# Designing an antibody Fv against HCH_00487

The target is the UPF0325 protein HCH_00487 from Hahella chejuensis.

Target sequence: MTDHLKHIGVADPQRIEKYTLRTEAENDILKIYYKKEKGDLFHRSLKVKFPRLQKQLLVDSGGAKRYENTSEIAPNLLHVLDELDKITSKETEQVDVKEKILKDLRHLERVVNNKIKEIERDLDKLSSR

Starting Fv, with heavy (HC) and light (LC) chains each numbered sequentially: VH: EVQLVQSGAEVKKPGASVKVSCKASGYTFTDYSMHWVRQAPGQGLEWIGGIDPGDGYTVYRRKFQGRVTMTADTSTSTVYMELSSLRSEDTAVYYCARYDPDRDTLVWGQGTLVTVSS VL: DVQVTQSPSSLSASVGDRVTITCRSSQSLDDGNGNRFLSWYLHKPGKAPQLLIYEADNLESGVPDRFSGSGSGTDFTLTISSLQPEDFATYYCMQALQLPITFGQGTKVEIK

Predicted starting complex, target first:
Amino acid sequence: MTDHLKHIGVADPQRIEKYTLRTEAENDILKIYYKKEKGDLFHRSLKVKFPRLQKQLLVDSGGAKRYENTSEIAPNLLHVLDELDKITSKETEQVDVKEKILKDLRHLERVVNNKIKEIERDLDKLSSR
Amino acid sequence: EVQLVQSGAEVKKPGASVKVSCKASGYTFTDYSMHWVRQAPGQGLEWIGGIDPGDGYTVYRRKFQGRVTMTADTSTSTVYMELSSLRSEDTAVYYCARYDPDRDTLVWGQGTLVTVSS
Amino acid sequence: DVQVTQSPSSLSASVGDRVTITCRSSQSLDDGNGNRFLSWYLHKPGKAPQLLIYEADNLESGVPDRFSGSGSGTDFTLTISSLQPEDFATYYCMQALQLPITFGQGTKVEIK
Repeated sequence: MTDHLKHIGVADPQRIEKYTLRTEAENDILKIYYKKEKGDLFHRSLKVKFPRLQKQLLVDSGGAKRYENTSEIAPNLLHVLDELDKITSKETEQVDVKEKILKDLRHLERVVNNKIKEIERDLDKLSSR
Repeated sequence: EVQLVQSGAEVKKPGASVKVSCKASGYTFTDYSMHWVRQAPGQGLEWIGGIDPGDGYTVYRRKFQGRVTMTADTSTSTVYMELSSLRSEDTAVYYCARYDPDRDTLVWGQGTLVTVSS
Repeated sequence: DVQVTQSPSSLSASVGDRVTITCRSSQSLDDGNGNRFLSWYLHKPGKAPQLLIYEADNLESGVPDRFSGSGSGTDFTLTISSLQPEDFATYYCMQALQLPITFGQGTKVEIK
């Protein structure tokens, strides 16, 4: 299925040769390259920006509420990448996207670890008495 | 990191030929076209031609057609530009430049001065 | 062939001045697919051209934010908000919509 590709402006998915994905500020930039035409050194391409979803995550659960801003990959980009991977039969080169997902997970881990450390300090106060 | 390292300066007489090399590193050599651009003293930048090192396809600017030959050696990741029947107006700095299709820009080598004098 | 013409050919300015350079192409550099095939380079004698702006208005990594680009279609502008001593150089726009790749004739920015 190539429904998501067609929605972003790919008229002929069969002509896709490769794609690249990079992150600039709060946008993921997808560039889809079509097969090179004879007589040209350039591949024609479609360039689409996907704005990141902005979120706030709670990072202080033990005292005054504090939030950190985070950004997430747009869901429609993930669907487009799934379609591109099937067409190109290529292991995804989604290192930037995967790193962003992992960054969000590590952020959550930090919040949990901070709470654990607070609990451990409180337990230490009890045992020193 | 993309690096393009060109051969050293050349001094040639009118009527001779020059062959400038451009060794690429830090990327997949056959995935990107390589271009040559020159600047004569007191002049602007002038595109000479380009090559697809994957299949050897070349395009030359019309004014250089018949005098320029570009080749690529994939085993050494090196592109060559040979310019024949040199004239004094061919005195210039010659740059190789890799096309970056993600930005639609050039990434430049350090340049090679070719001096054509009697 | 796509022609690109820069204006002015040269200018004299002092440190701290705002400088504006324009580039006009003979046909649109927008391809209708989200690409704008215009970039700006700084060039000093004895050095390779340095990329400043790609795709008309994107600042290259490591380039100071006093540089900015704007424009679409056939008309493009490079702006230096507050000229610094290292900015005295020749500036080129470049089109890469189609071969041959063409450059503007250059704009030399000189100390007044």

Every structure and every verdict on binding here comes from computation, not measurement.

## HC CDR3 and the LC loops

Trial 1 combines HC D102Y with LC N35Q and is predicted to impair binding. HC Asp102 forms a salt bridge with target Arg22 and a hydrogen bond to Thr20 on the same strand. Tyrosine rests against target Thr20 and Tyr33 but cannot replace the charge. LC Gln35 leans on target Lys47, giving up the asparagine's hydrogen bonds to target Lys31 and Ser45. Either loss could be responsible, and the starting design stays.

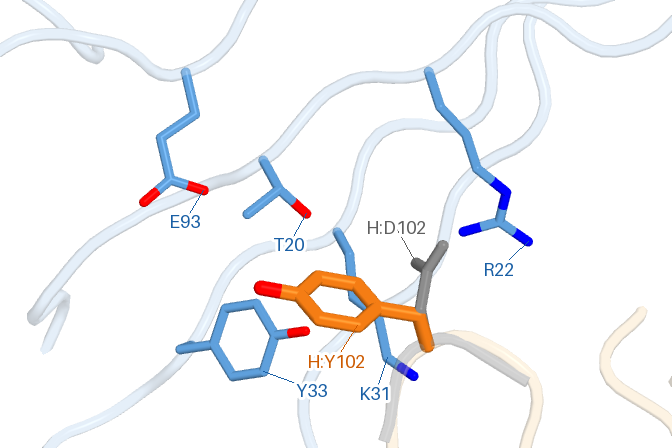
HC D102Y, with the old side chain in gray, the new one in orange, and target residues including Thr20, Arg22, Lys31 and Tyr33 in blue. Each close-up shows one of several predicted models, with close polar atoms joined by dashes; a bond that most other predictions lack is treated as absent in the text.

In trial 2, HC P101Q and LC N35E leave predicted affinity about the same. Like the proline, HC Gln101 lies against target Tyr33 and hydrogen-bonds through its backbone to target Lys31 and Tyr33. LC Glu35 gains a salt bridge to that lysine while LC Glu55 loses its own, so the changes may simply cancel. Neither mutation is kept.

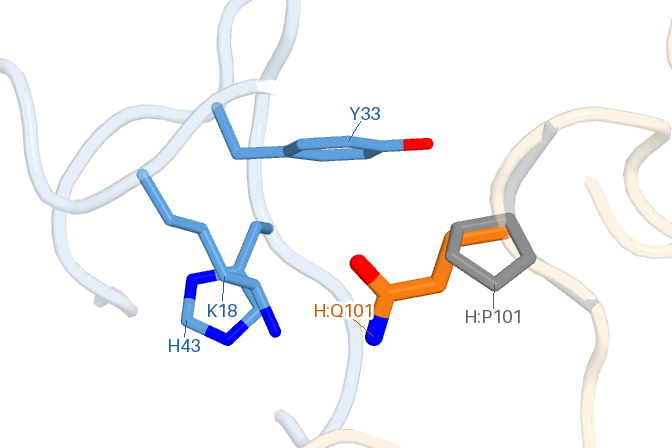
HC P101Q near target Lys18, Tyr33 and His43, with the old binder laid onto the new pose.

Trial 3 makes LC N33D and LC A96I, with no appreciable change in predicted binding. LC Asp33 preserves the contact with target Leu46 and the main-chain hydrogen bond to target Lys47, a bond that needs no particular side chain. LC Ile96 sits against target Phe42, which alanine only grazes, but the added contact brings no net gain here. The pair is set aside.

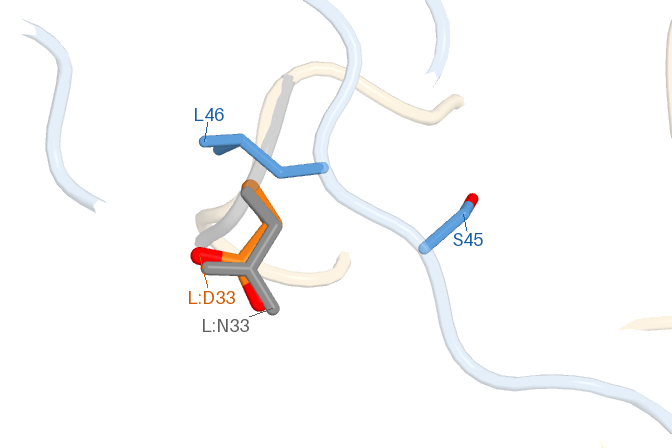
LC N33D beside target Ser45 and Leu46.

With HC D102Y, LC N33V and LC Y54D in trial 4, predicted affinity falls. HC Tyr102 finds hydrogen bonds to target Glu17 and Lys18, but the salt bridge to target Arg22 goes, and HC Pro101 loses its hold on target Lys31 and Tyr33. LC Val33 behaves much like the asparagine. In the framework, LC Asp54 drops the tyrosine's hydrogen bond to target Glu24. The starting Fv remains the best design so far.

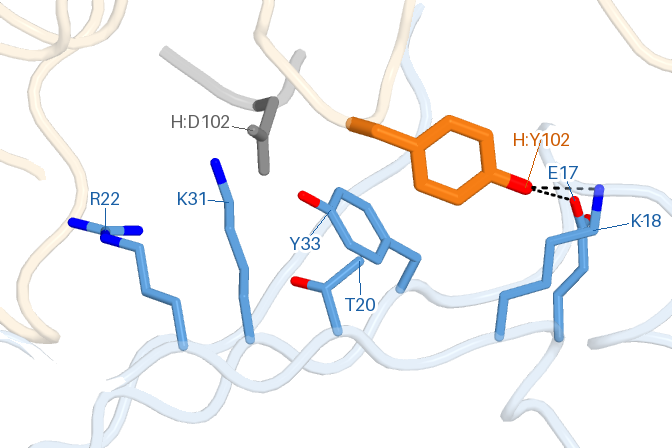
HC D102Y among target Glu17, Lys18, Thr20, Arg22, Lys31 and Tyr33.

## The target's strands and adjoining loop

Trial 5, HC Y57Q with HC D102L, is predicted to weaken binding and is not carried forward. HC Leu102 touches target Thr20 but makes none of the aspartate's polar contacts. In CDR2, the ring of HC Tyr57 covers Gly39 and Leu41 of the target loop, whereas glutamine hardly reaches them. Both the strand and the loop contacts suffer, so the cost cannot be assigned to one mutation.

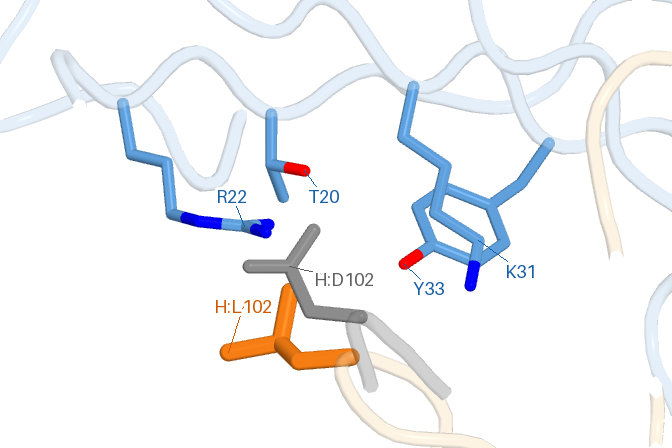
HC D102L facing target Thr20, Arg22, Lys31 and Tyr33.

Trial 6 introduces HC P101E and LC N58S, and predicted affinity rises. HC Glu101 retains the proline's contacts, adds a salt bridge to target Lys18, and hydrogen-bonds to both the side chain and backbone of target His43. LC residue 58 only brushes target Glu24 before and after. The glutamate is the likelier contributor, and the lack of a gain with glutamine in trial 2 suggests that charge matters, although neither was tried alone. Both mutations enter the best design so far.

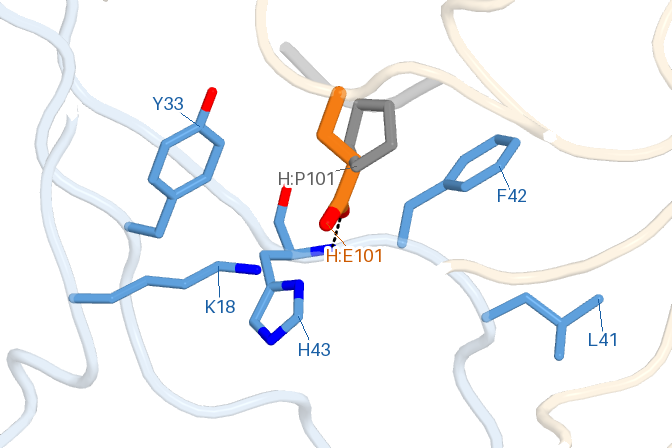
HC P101E with target Lys18, Tyr33, Leu41, Phe42 and His43.

HC Y57L, HC D102Y and LC N35K, combined in trial 7, are predicted to impair binding severely. HC Tyr102 reduces the salt bridge with target Arg22 to a hydrogen bond, and the backbone of HC Glu101 lets go of target Lys31 and Tyr33. LC Lys35 puts a positive charge against target Lys47, which is probably unfavorable. HC Leu57 still contacts the target loop but loses the hydrogen bond to its Gly39 backbone. All are discarded.

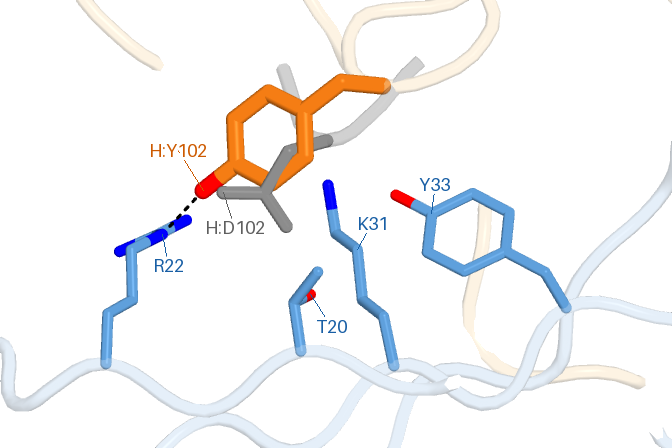
HC D102Y shown with target Thr20, Arg22, Lys31 and Tyr33.

For trial 8 the mutations are HC D102E, HC D104N and LC F37L, and they are predicted to strengthen binding slightly. The longer HC Glu102 keeps the salt bridge to target Arg22 and hydrogen-bonds to target Thr20 and Tyr33. HC Asn104 gives up a salt bridge with target Lys31, while LC residue 37 has no lasting contact in either form. Elsewhere, HC Ser33, His35 and Tyr57 gain contacts with target Leu41. The small gain has no single clear source, and all three mutations are kept.

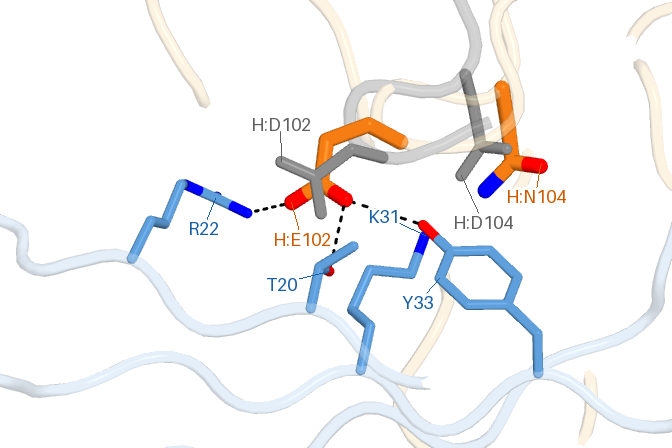
HC D102E and HC D104N beside target Thr20, Arg22, Lys31 and Tyr33.

## Around target Phe42 and Arg44

Trial 9 pairs HC T105S with LC A96I and is predicted to improve binding. Where alanine is scarcely in contact, LC Ile96 in CDR3 settles against target Phe42, and its backbone hydrogen-bonds to target Arg44. HC Tyr99 also engages target His43, though HC residue 105 itself has no persistent target contact before or after. A larger hydrophobic side chain suits a phenyl ring, but the same isoleucine brought no gain in trial 3, so any benefit seems to depend on the accompanying mutations. This becomes the best design so far.

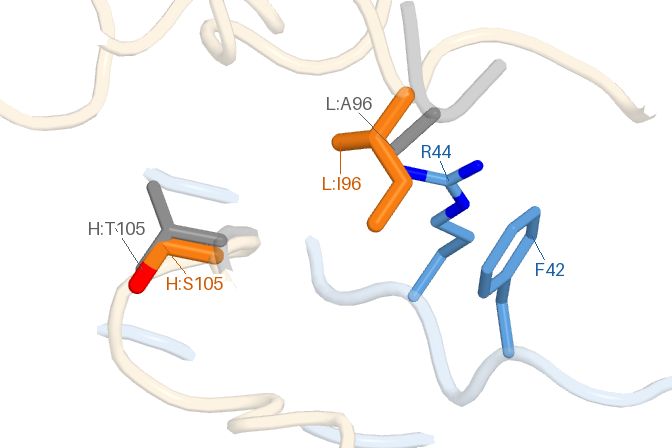
LC A96I and HC T105S with target Phe42 and Arg44.

When trial 10 adds HC N104Y and LC L37Y, predicted affinity falls sharply. HC Asn104 by now hydrogen-bonds to target Arg44, and tyrosine trades this for contacts with target Lys31 and Ser45. HC Tyr99 also loses its grip on target His43. LC residue 37 stays at the fringe of target Arg44. The added rings may crowd the loops, but the contacts do not fully explain so large a drop. Neither is retained.

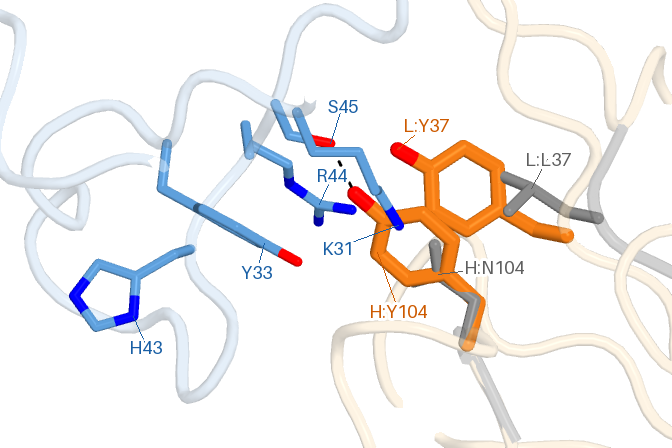
HC N104Y and LC L37Y with target Lys31, Tyr33, His43, Arg44 and Ser45.

## Around target Lys18 and His43

Trial 11 makes HC E101P, LC N33D and LC L37F, which together are predicted to weaken binding. The restored HC Pro101 still lies against target Tyr33 and His43, but loses the salt bridge to target Lys18 and the hydrogen bond to the histidine. The mutated LC positions keep their contacts, which points toward the missing glutamate, although LC Ile96 also loses its backbone bond to target Arg44. The trial 9 design stands.

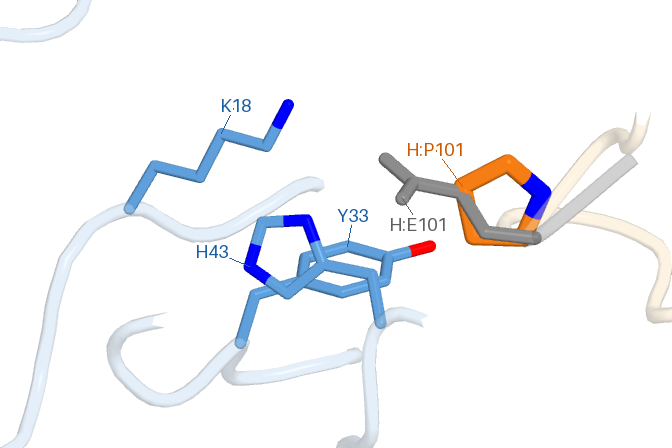
HC E101P next to target Lys18, Tyr33 and His43.

HC E101Y, LC L37Y and LC I96S lower predicted affinity in trial 12. HC Tyr101 covers target Lys18, Tyr33 and His43, but offers the lysine a hydrogen bond in place of a salt bridge. HC Glu102 picks up that lysine and loses its hydrogen bond to target Thr20. The small, polar LC Ser96 largely withdraws from target Phe42, and LC Tyr37 remains peripheral. Both charge pairing and hydrophobic contact may be involved, and the set is dropped.

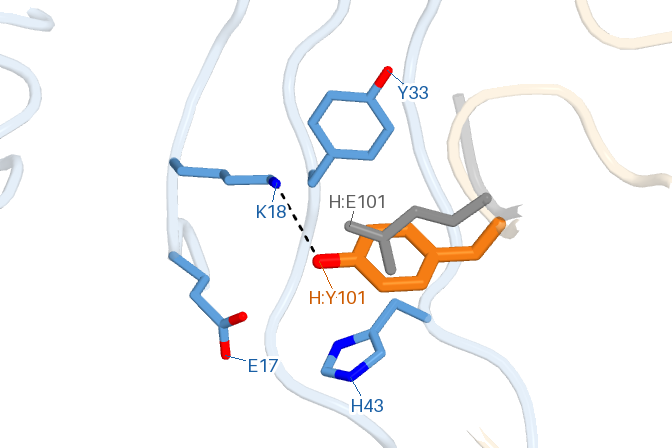
HC E101Y among target Glu17, Lys18, Tyr33 and His43.

Trial 13, with HC E101T, HC E102F and LC S58N, is predicted to impair binding. Threonine and phenylalanine keep surface contact around target Tyr33, but neither can form the glutamates' salt bridges to target Lys18 and Arg22. LC Asn58 holds the serine's hydrogen bond to target Arg22 and loses the one to target Glu24. Filling this space is apparently no substitute for matching its charge, and the best design so far is unchanged.

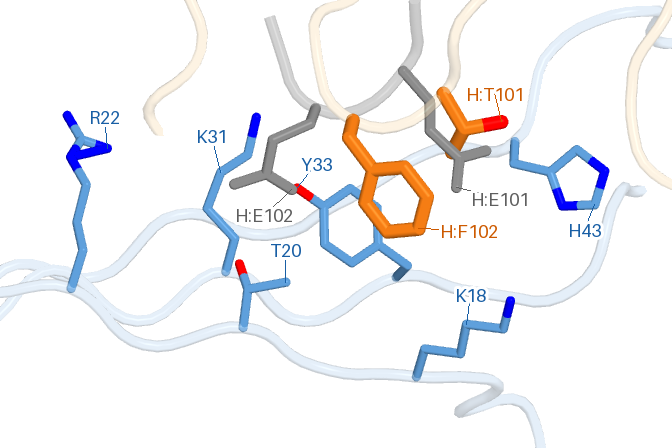
HC E101T and HC E102F with target Lys18, Thr20, Arg22, Lys31, Tyr33 and His43.

In trial 14, HC E101P, HC N104D and LC R36E are predicted to weaken binding. Proline again forfeits the salt bridge to target Lys18, and this time HC Glu102 also disengages from target Thr20 and Arg22. HC Asp104 exchanges its hydrogen bond to target Arg44 for a salt bridge with target Lys31, while LC Glu36, like the arginine, makes no stable contact. Negative charge placed elsewhere does not seem to compensate, and none of these mutations is kept.

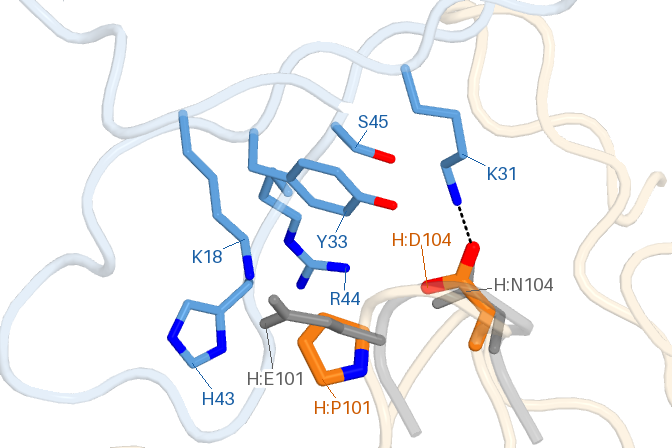
HC E101P and HC N104D with target Lys18, Lys31, Tyr33, His43, Arg44 and Ser45.

## The whole interface

The best design overall comes from trial 9 and is predicted to bind far more strongly than the starting Fv. It carries HC P101E, D102E, D104N and T105S, together with LC F37L, N58S and A96I.

Final sequence: VH: EVQLVQSGAEVKKPGASVKVSCKASGYTFTDYSMHWVRQAPGQGLEWIGGIDPGDGYTVYRRKFQGRVTMTADTSTSTVYMELSSLRSEDTAVYYCARYDEERNSLVWGQGTLVTVSS VL: DVQVTQSPSSLSASVGDRVTITCRSSQSLDDGNGNRLLSWYLHKPGKAPQLLIYEADSLESGVPDRFSGSGSGTDFTLTISSLQPEDFATYYCMQILQLPITFGQGTKVEIK

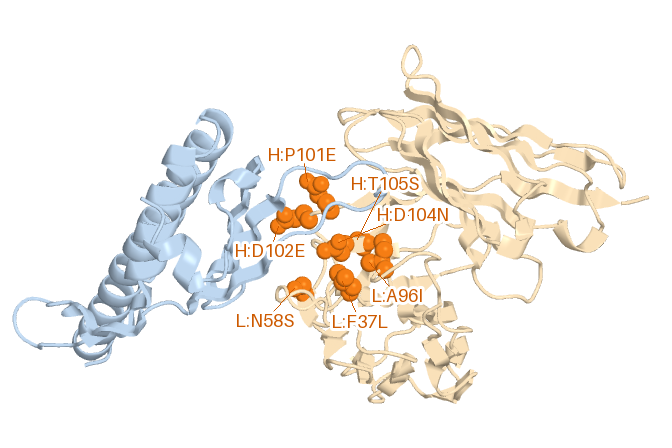
The whole final complex, with the target in pale blue, the binder in pale orange, and side chains that differ from the start as orange spheres.

Because mutations always came in groups, preferences at single positions are inferences. The predictions most consistently favor an acidic HC CDR3 against the target's basic strands: glutamate at HC 101 for target Lys18 and His43, and glutamate or aspartate at HC 102 for target Arg22 and Thr20. LC Glu55 extends this charge pairing to target Lys31 and Lys47, and the small, polar LC Ser58 reaches target Arg22 and Glu24.

On the target loop, the predictions favor hydrophobic cover. HC Tyr57, HC Val59 and LC Leu99 surround target Leu41, while HC Tyr99 and LC Ile96, Leu99 and Ile101 meet target Phe42. LC 33 bonds to target Lys47 through its backbone with every side chain tried, and a compact polar residue at HC 104 suits target Arg44.

The predictions disfavor replacing the acids at HC 101 and 102 with neutral residues, even aromatic ones that add contact. They also argue, less directly, against removing the ring at HC 57, placing lysine at LC 35, shrinking LC 96 to serine, or putting tyrosines at HC 104 and LC 37 together.